How can a small protein cover an oily surface while also satisfying the polar groups scattered across it? This site on a Bacteroidota dTTP/UTP pyrophosphatase mixes methionines and aromatic rings with exposed backbone and charged side chains. The binder is a helical miniprotein of 64 residues. All structures and binding verdicts here are predictions, and none has been checked by experiment.

Target sequence: MNSNRKLILASNSPRRKELLGQLGLTFEVKVKEVAEDYPEHLQRAQVAEYLANHKAEAYRADLQDEILITADTIVCLDNLVLNKPADEAEACRMLRQLSGKVHEVITGVCLLSQEKKDLFHDITQVHFRSLSEAEISYYVQNYQPYDKAGAYGAQEWMGMVAIDRIEGSYFNVMGLPVHLLYARLEKFTG

Starting binder, the initial running best: GLEDFTREERIAIFKRMIRHFLEQEPEKFTKDQVFQFFKWFYEIGDNPEFREELREAIEEVFAE

Folding the sequences together gives this model.
Amino acid sequence: MNSNRKLILASNSPRRKELLGQLGLTFEVKVKEVAEDYPEHLQRAQVAEYLANHKAEAYRADLQDEILITADTIVCLDNLVLNKPADEAEACRMLRQLSGKVHEVITGVCLLSQEKKDLFHDITQVHFRSLSEAEISYYVQNYQPYDKAGAYGAQEWMGMVAIDRIEGSYFNVMGLPVHLLYARLEKFTG
Amino acid sequence: GLEDFTREERIAIFKRMIRHFLEQEPEKFTKDQVFQFFKWFYEIGDNPEFREELREAIEEVFAE
């Protein structure tokens, strides 16, 4: 990395902090509350990029010499964005929709400084085996995945039984496409 | 979590995910790097049974 500029990670995600740190980068964490709404006409990667960008713009006035990193990870089944489920019924519905299908985990990333912005994304395909109603009910009742897009976590029981195949970056599934981020950050600072 | 599975089931889960990881990440990883990643991924912590099972799964996949 060819810059002395301070990096700011706009995320309190322990997984994102760990992933960024594994690149050997020093950074400060700053988090602002930003609305997670997005225009309904946006689809797939447009949503992830919009959310990462929207979050980044909340910091623009505060930046001096720093480079800000924002990220937002979504789950898509075709053009349907599966947000965090509001309740048990919605969580079960989402898992039924994912059952036996291929869905996408998409992370939008924004690099922002006083003088420039780079907005990009990465996509990983995740294949689910067919799930029984008993498996879905068990997971939702015992894990209460209401804080997770798509109503599941890859590291939890559901990921262990349902994920048949992952095509793309595991790091993207965990919340930050570190190889792409590193390459983009080198260009951004070079 | 992992305690919901038998030993054999956990090892099978680990082996499946390790194989996919190595196929999708073109960088060469050592056994220790794979261990640290999946210990972190599954939040195994200091659990000695799960750590031993993960090591066994790694040895088996690397022997393939």

How does the variant with D4→A, F5→M and F41→A stack up against the running best? Its predicted binding falls behind, and it cannot be placed reliably on the target. In the starting binder, D4 hydrogen-bonds to target Y138 and Y143, F5 rests on target W157, M160 and V161, and F41, in helix 2, lies against target A154, Q155, Y170 and M174. Disturbing any of these could account for the setback.

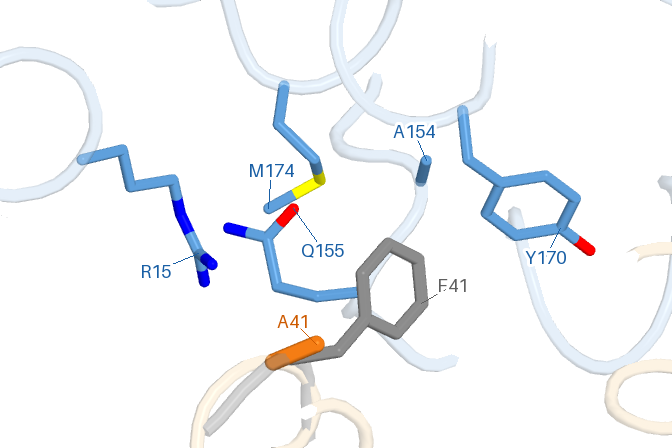
F41→A is overlaid on the earlier pose near target A154, Y170 and M174, with the old side chain gray, the new one orange and target residues blue. Each close-up shows one of several predicted models, with close polar atoms joined by dashes; the text goes by what most predictions agree on, which may be fewer bonds.

Is binding diminished in the Y42→L variant? No, it is predicted to be about the same, and the starting design stays. Y42, in helix 2, leans on target M160, which leucine only grazes, and binder M17 also loses its contacts with target I163 and Y170. The tyrosine ring appears dispensable.

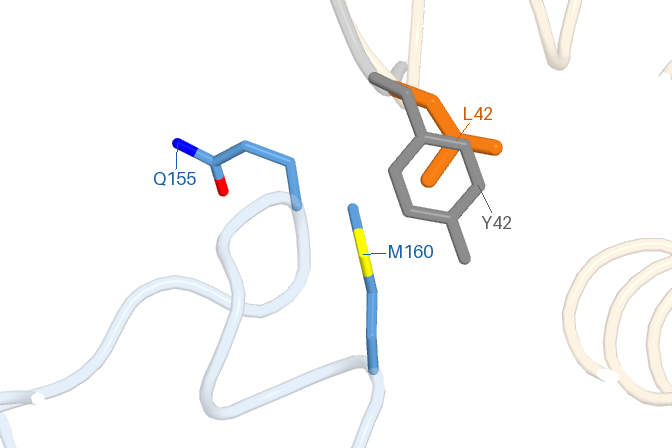
Y42→L is shown with target Q155 and M160.

Do F5→M, Y42→I and E43→I together reduce binding? Yes, modelled binding weakens, and no dependable pose emerges. The step removes aromatic rings from around target M160, along with a loop glutamate that has no steady partner. Their separate effects cannot be untangled.

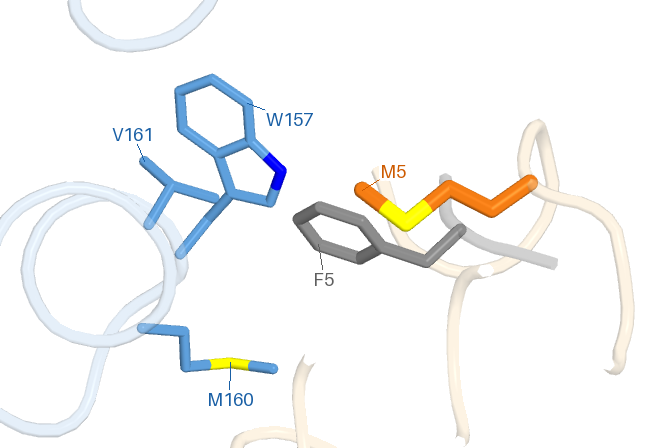
F5→M is shown with target W157, M160 and V161.

What verdict would you give F21→Y, E27→R, F37→I and E43→N? Unfavourable; predicted binding goes down and the binder's placement becomes uncertain. F21 and F37 reach target Y170 and F171 from helices 1 and 2, whereas the two loop glutamates make no lasting contact. A disturbed aromatic cluster is a plausible cause, though no substitution is isolated.

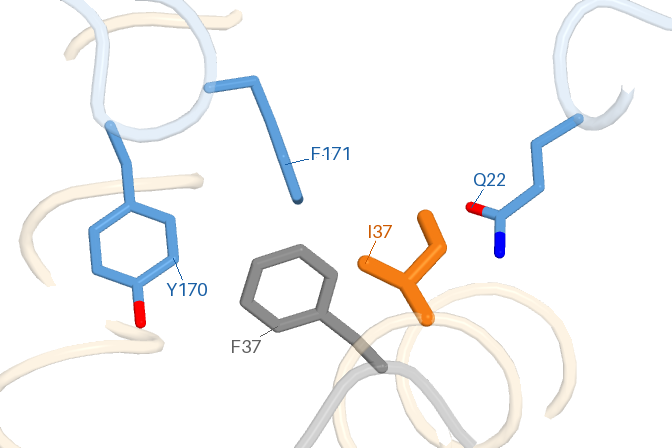
F37→I is shown with target Q22, Y170 and F171.

Would you rate F41→D as positive, negative or null for affinity? Negative, by prediction, with no trustworthy bound pose. Aspartate would put a charge where the ring meets target A154, Q155, Y170 and M174. It probably both covers less of this largely nonpolar patch and costs more to strip of water.

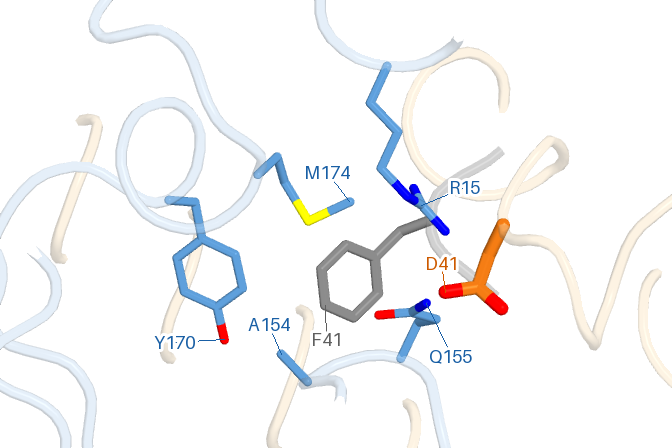
F41→D is overlaid on the earlier pose near target A154, Q155, Y170 and M174.

Judge the F21→V variant: does binding drop? Yes, it is expected to drop, and the complex is no longer well defined. Valine is hydrophobic but short, so it probably cannot reach from helix 1 to target Y170 and F171 as phenylalanine does.

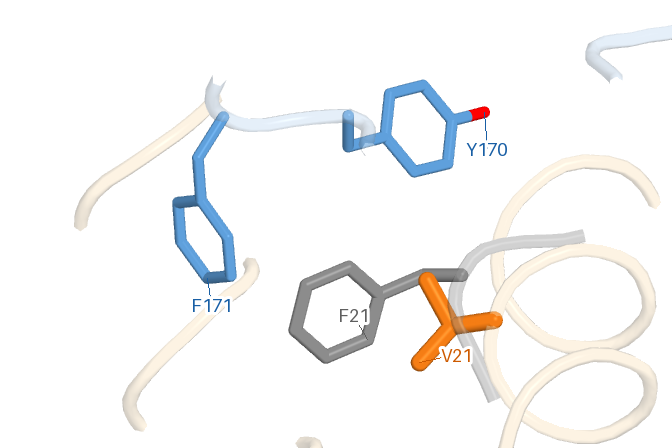
F21→V is shown with target Y170 and F171.

How does M17→H compare with the running best? It is far ahead in predicted binding and becomes the new running best. Histidine preserves this helix 1 position's packing against target I163 and Y170 and its backbone hydrogen bond to Y170, then adds a side-chain hydrogen bond to that tyrosine. Binder H20 also gains contact with target Y170, and binder E25 bonds to target S169. A ring that can both pack and hydrogen-bond seems well matched to tyrosine, which does both too.

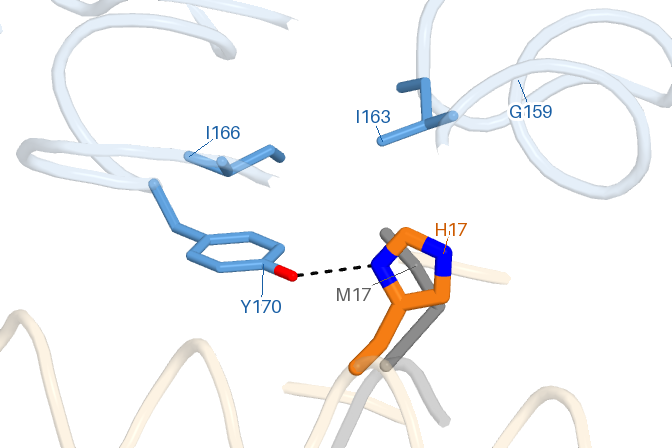
M17→H is shown with target I163, I166 and Y170.

Is binding diminished by H20→N? No; computed binding is enhanced, and the substitution is kept. One turn further along helix 1, histidine touches target R165 and Y170. Asparagine retains these contacts, reaches target I166, and hydrogen-bonds to both the I166 backbone and Y170. Its amide can donate and accept at once, which likely outweighs the lost packing between binder Q24 and target G168.

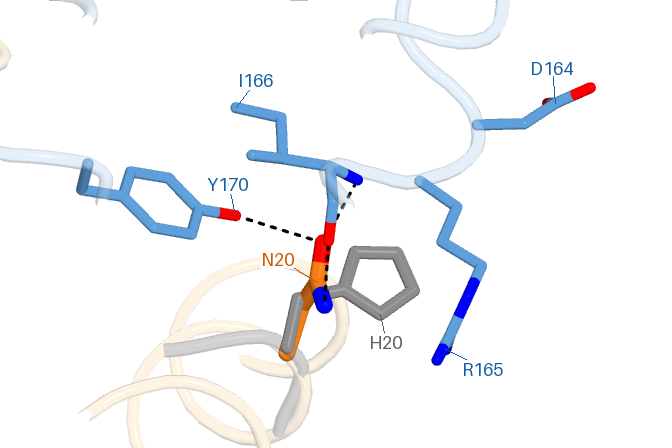
H20→N is shown with target R165, I166 and Y170.

Do Q24→N, D32→E and Y42→F reduce binding? No, predicted binding holds, and the running best is unchanged. The shorter amide at 24, in helix 1, bonds to the backbone of target I166 as well as G168, but leaves E167. Position 32 stays out of contact, and F42 meets target M160 as tyrosine does. Binder N20 loses its bond to target Y170, so gains and losses may cancel.

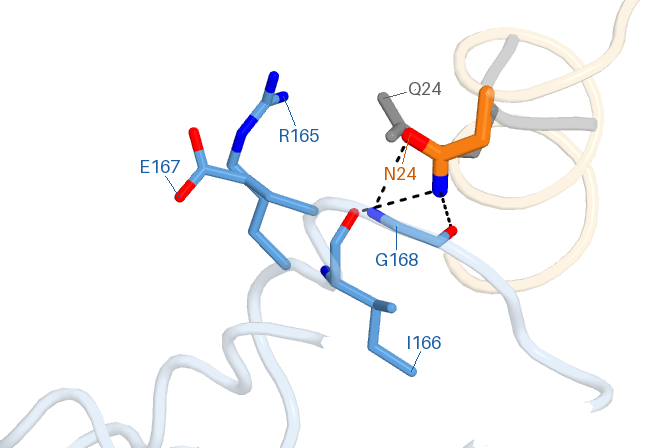
Q24→N is shown with target I166, E167 and G168.

What is your verdict on Q24→N, F37→N and Y42→F? Unfavourable; modelled binding goes down. The previous step tolerates two of these substitutions, so suspicion falls on N37. It replaces a ring seated against target Y170 and F171 with a polar group that only skims target Q22 and F171. Despite new contacts elsewhere, binder H17 and N20 also give up hydrogen bonds to target Y170.

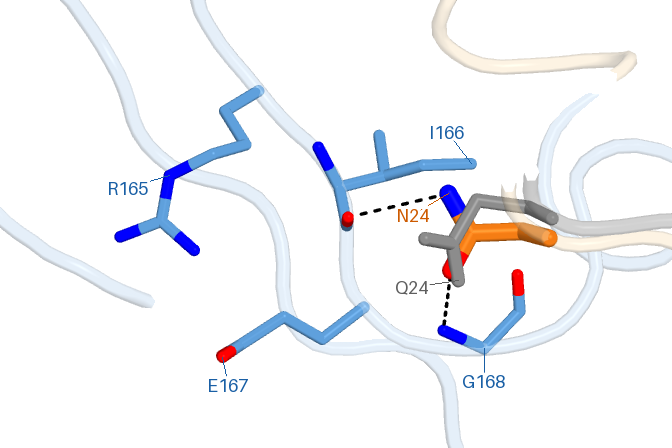
Q24→N is shown with target R165, I166, E167 and G168.

Are F37→A, W40→L and Y42→F together positive, negative or null for affinity? Positive, the prediction says, and all three are carried forward. Along helix 2, A37 still touches target F171 but leaves Y170, L40 keeps target E18, L19 and M174 but leaves R15, and F42 stays on target M160. Binder F41 and E43 gain contact with target I166 and Q155 respectively, while some other contacts lapse. Smaller nonpolar side chains may let the helix settle better, but the credit belongs to the group.

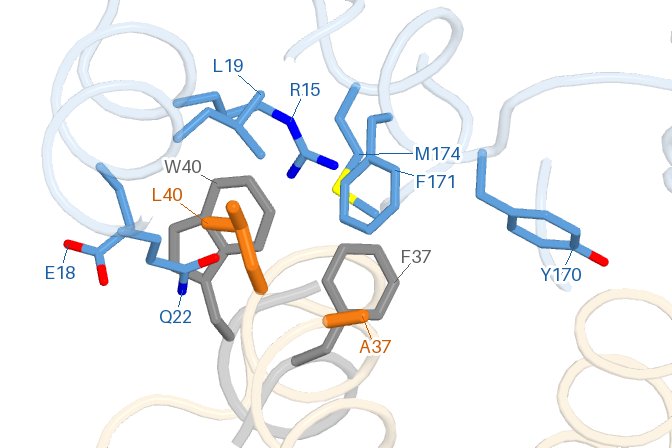
W40→L and F37→A are shown with target R15, E18, L19, Y170, F171 and M174.

Judge the E43→K variant: does binding drop? Yes, computed binding drops. In the running best, this loop glutamate forms a salt bridge with target R15. Lysine still touches target Q155 but loses the bridge and probably repels the arginine. Binder F41 also slips off target I166.

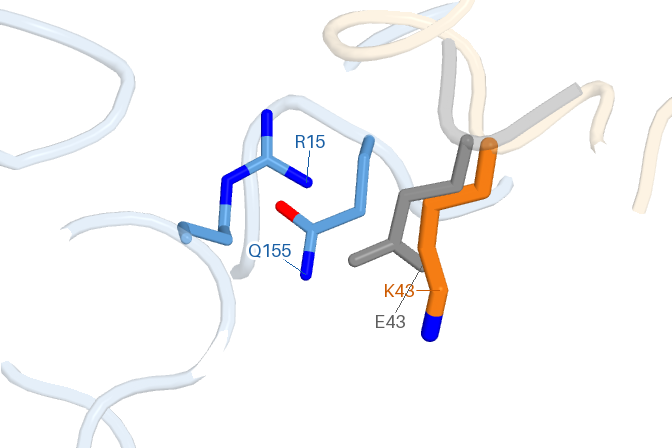
E43→K is shown with target R15 and Q155.

How does the variant with F5→G, R16→K, E25→P and L40→G stack up against the running best? It is far behind in predicted binding, with no credible bound arrangement. The glycines remove the side chains covering target W157, M160 and V161 and target E18, L19 and M174. Lysine may not reproduce the bond from binder R16 to the backbone of target I163. Glycine in a helix and proline in a loop could also alter the fold, so the blame cannot be assigned.

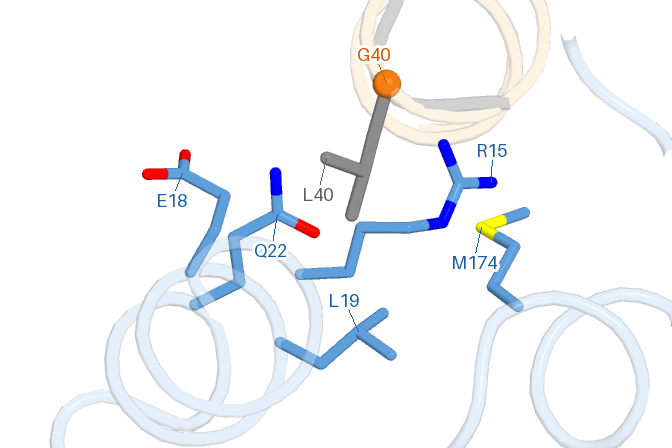
L40→G is overlaid on the earlier pose near target E18, L19 and M174.

Is binding diminished by Q24→N, E27→R, F29→Y and E59→A? No; it is predicted to be enhanced, and this variant becomes the running best. In the loop after helix 1, R27 newly touches and hydrogen-bonds to target H179. Y29 bonds to the same histidine, which phenylalanine merely touches, and rests against target F171. N24 keeps the bonds to the backbone of target I166 and G168, while A59, in helix 3, makes no steady contact. The new loop bonds are a plausible explanation, although neither is tested alone.

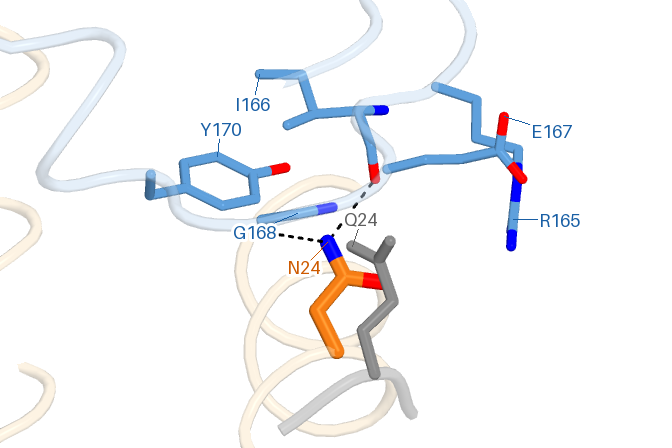
Q24→N is shown with target I166, G168 and Y170.

What verdict would you give A57→S? Neutral; expected binding is flat, and alanine stays. Neither residue at this helix 3 position engages the target, so the added hydroxyl presumably has little to offer the interface.

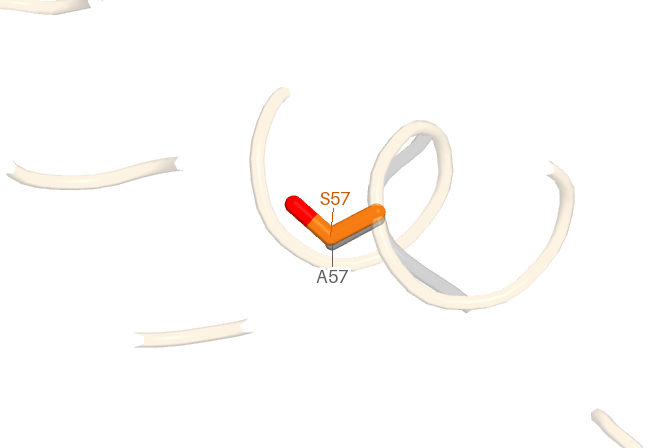
A57→S is shown with no target residue close enough to draw.

Would you rate H17→S as positive, negative or null for affinity? Negative, as modelled, so histidine stays. Serine retains the backbone hydrogen bond to target Y170 but loses the side-chain bond and the packing against target I163 and Y170. Binder R16 also loses its bond to the I163 backbone. Polarity alone seems insufficient without the ring's reach.

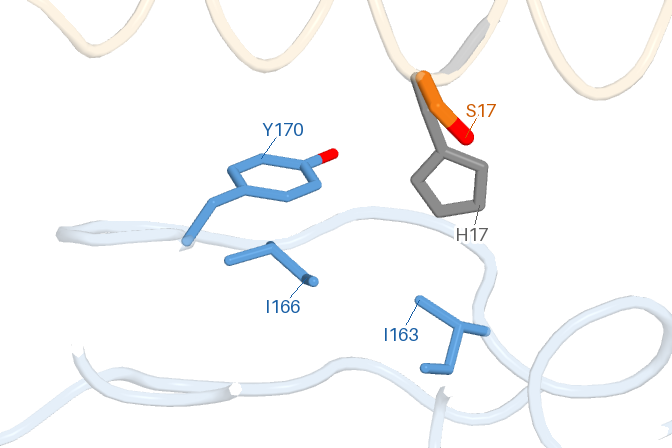
H17→S is shown with target I163, I166 and Y170.

The best design overall carries M17→H, H20→N, Q24→N, E27→R, F29→Y, F37→A, W40→L, Y42→F and E59→A. It is predicted to bind far better than the start, through a confidently modelled interface.

Final sequence: GLEDFTREERIAIFKRHIRNFLENEPRKYTKDQVFQAFKLFFEIGDNPEFREELREAIAEVFAE

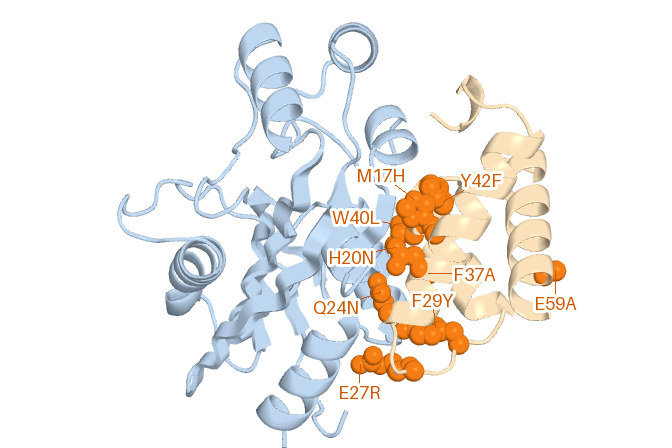
The whole final complex is shown with the target pale blue, the binder pale orange and side chains that differ from the start as orange spheres.

For this target, the predictions favour a binder that surrounds target Y170 with both packing and hydrogen bonds: histidine at binder position 17, asparagine at 20, and phenylalanines at 21 and 41. They also favour an acid at 43, facing target R15. Less directly, combined substitutions support keeping binder F5 over target W157, M160 and V161, an amide at 24 beside the target backbone, hydrogen-bonding side chains at 27 and 29 near target H179, and modest nonpolar residues at 37 and 40. Position 42 appears to accept tyrosine, phenylalanine or leucine. The predictions argue against shrinking 17 or 21, placing an acid at 41 or reversing the charge at 43, and, more tentatively, against a polar residue at 37 or glycine at 5 and 40.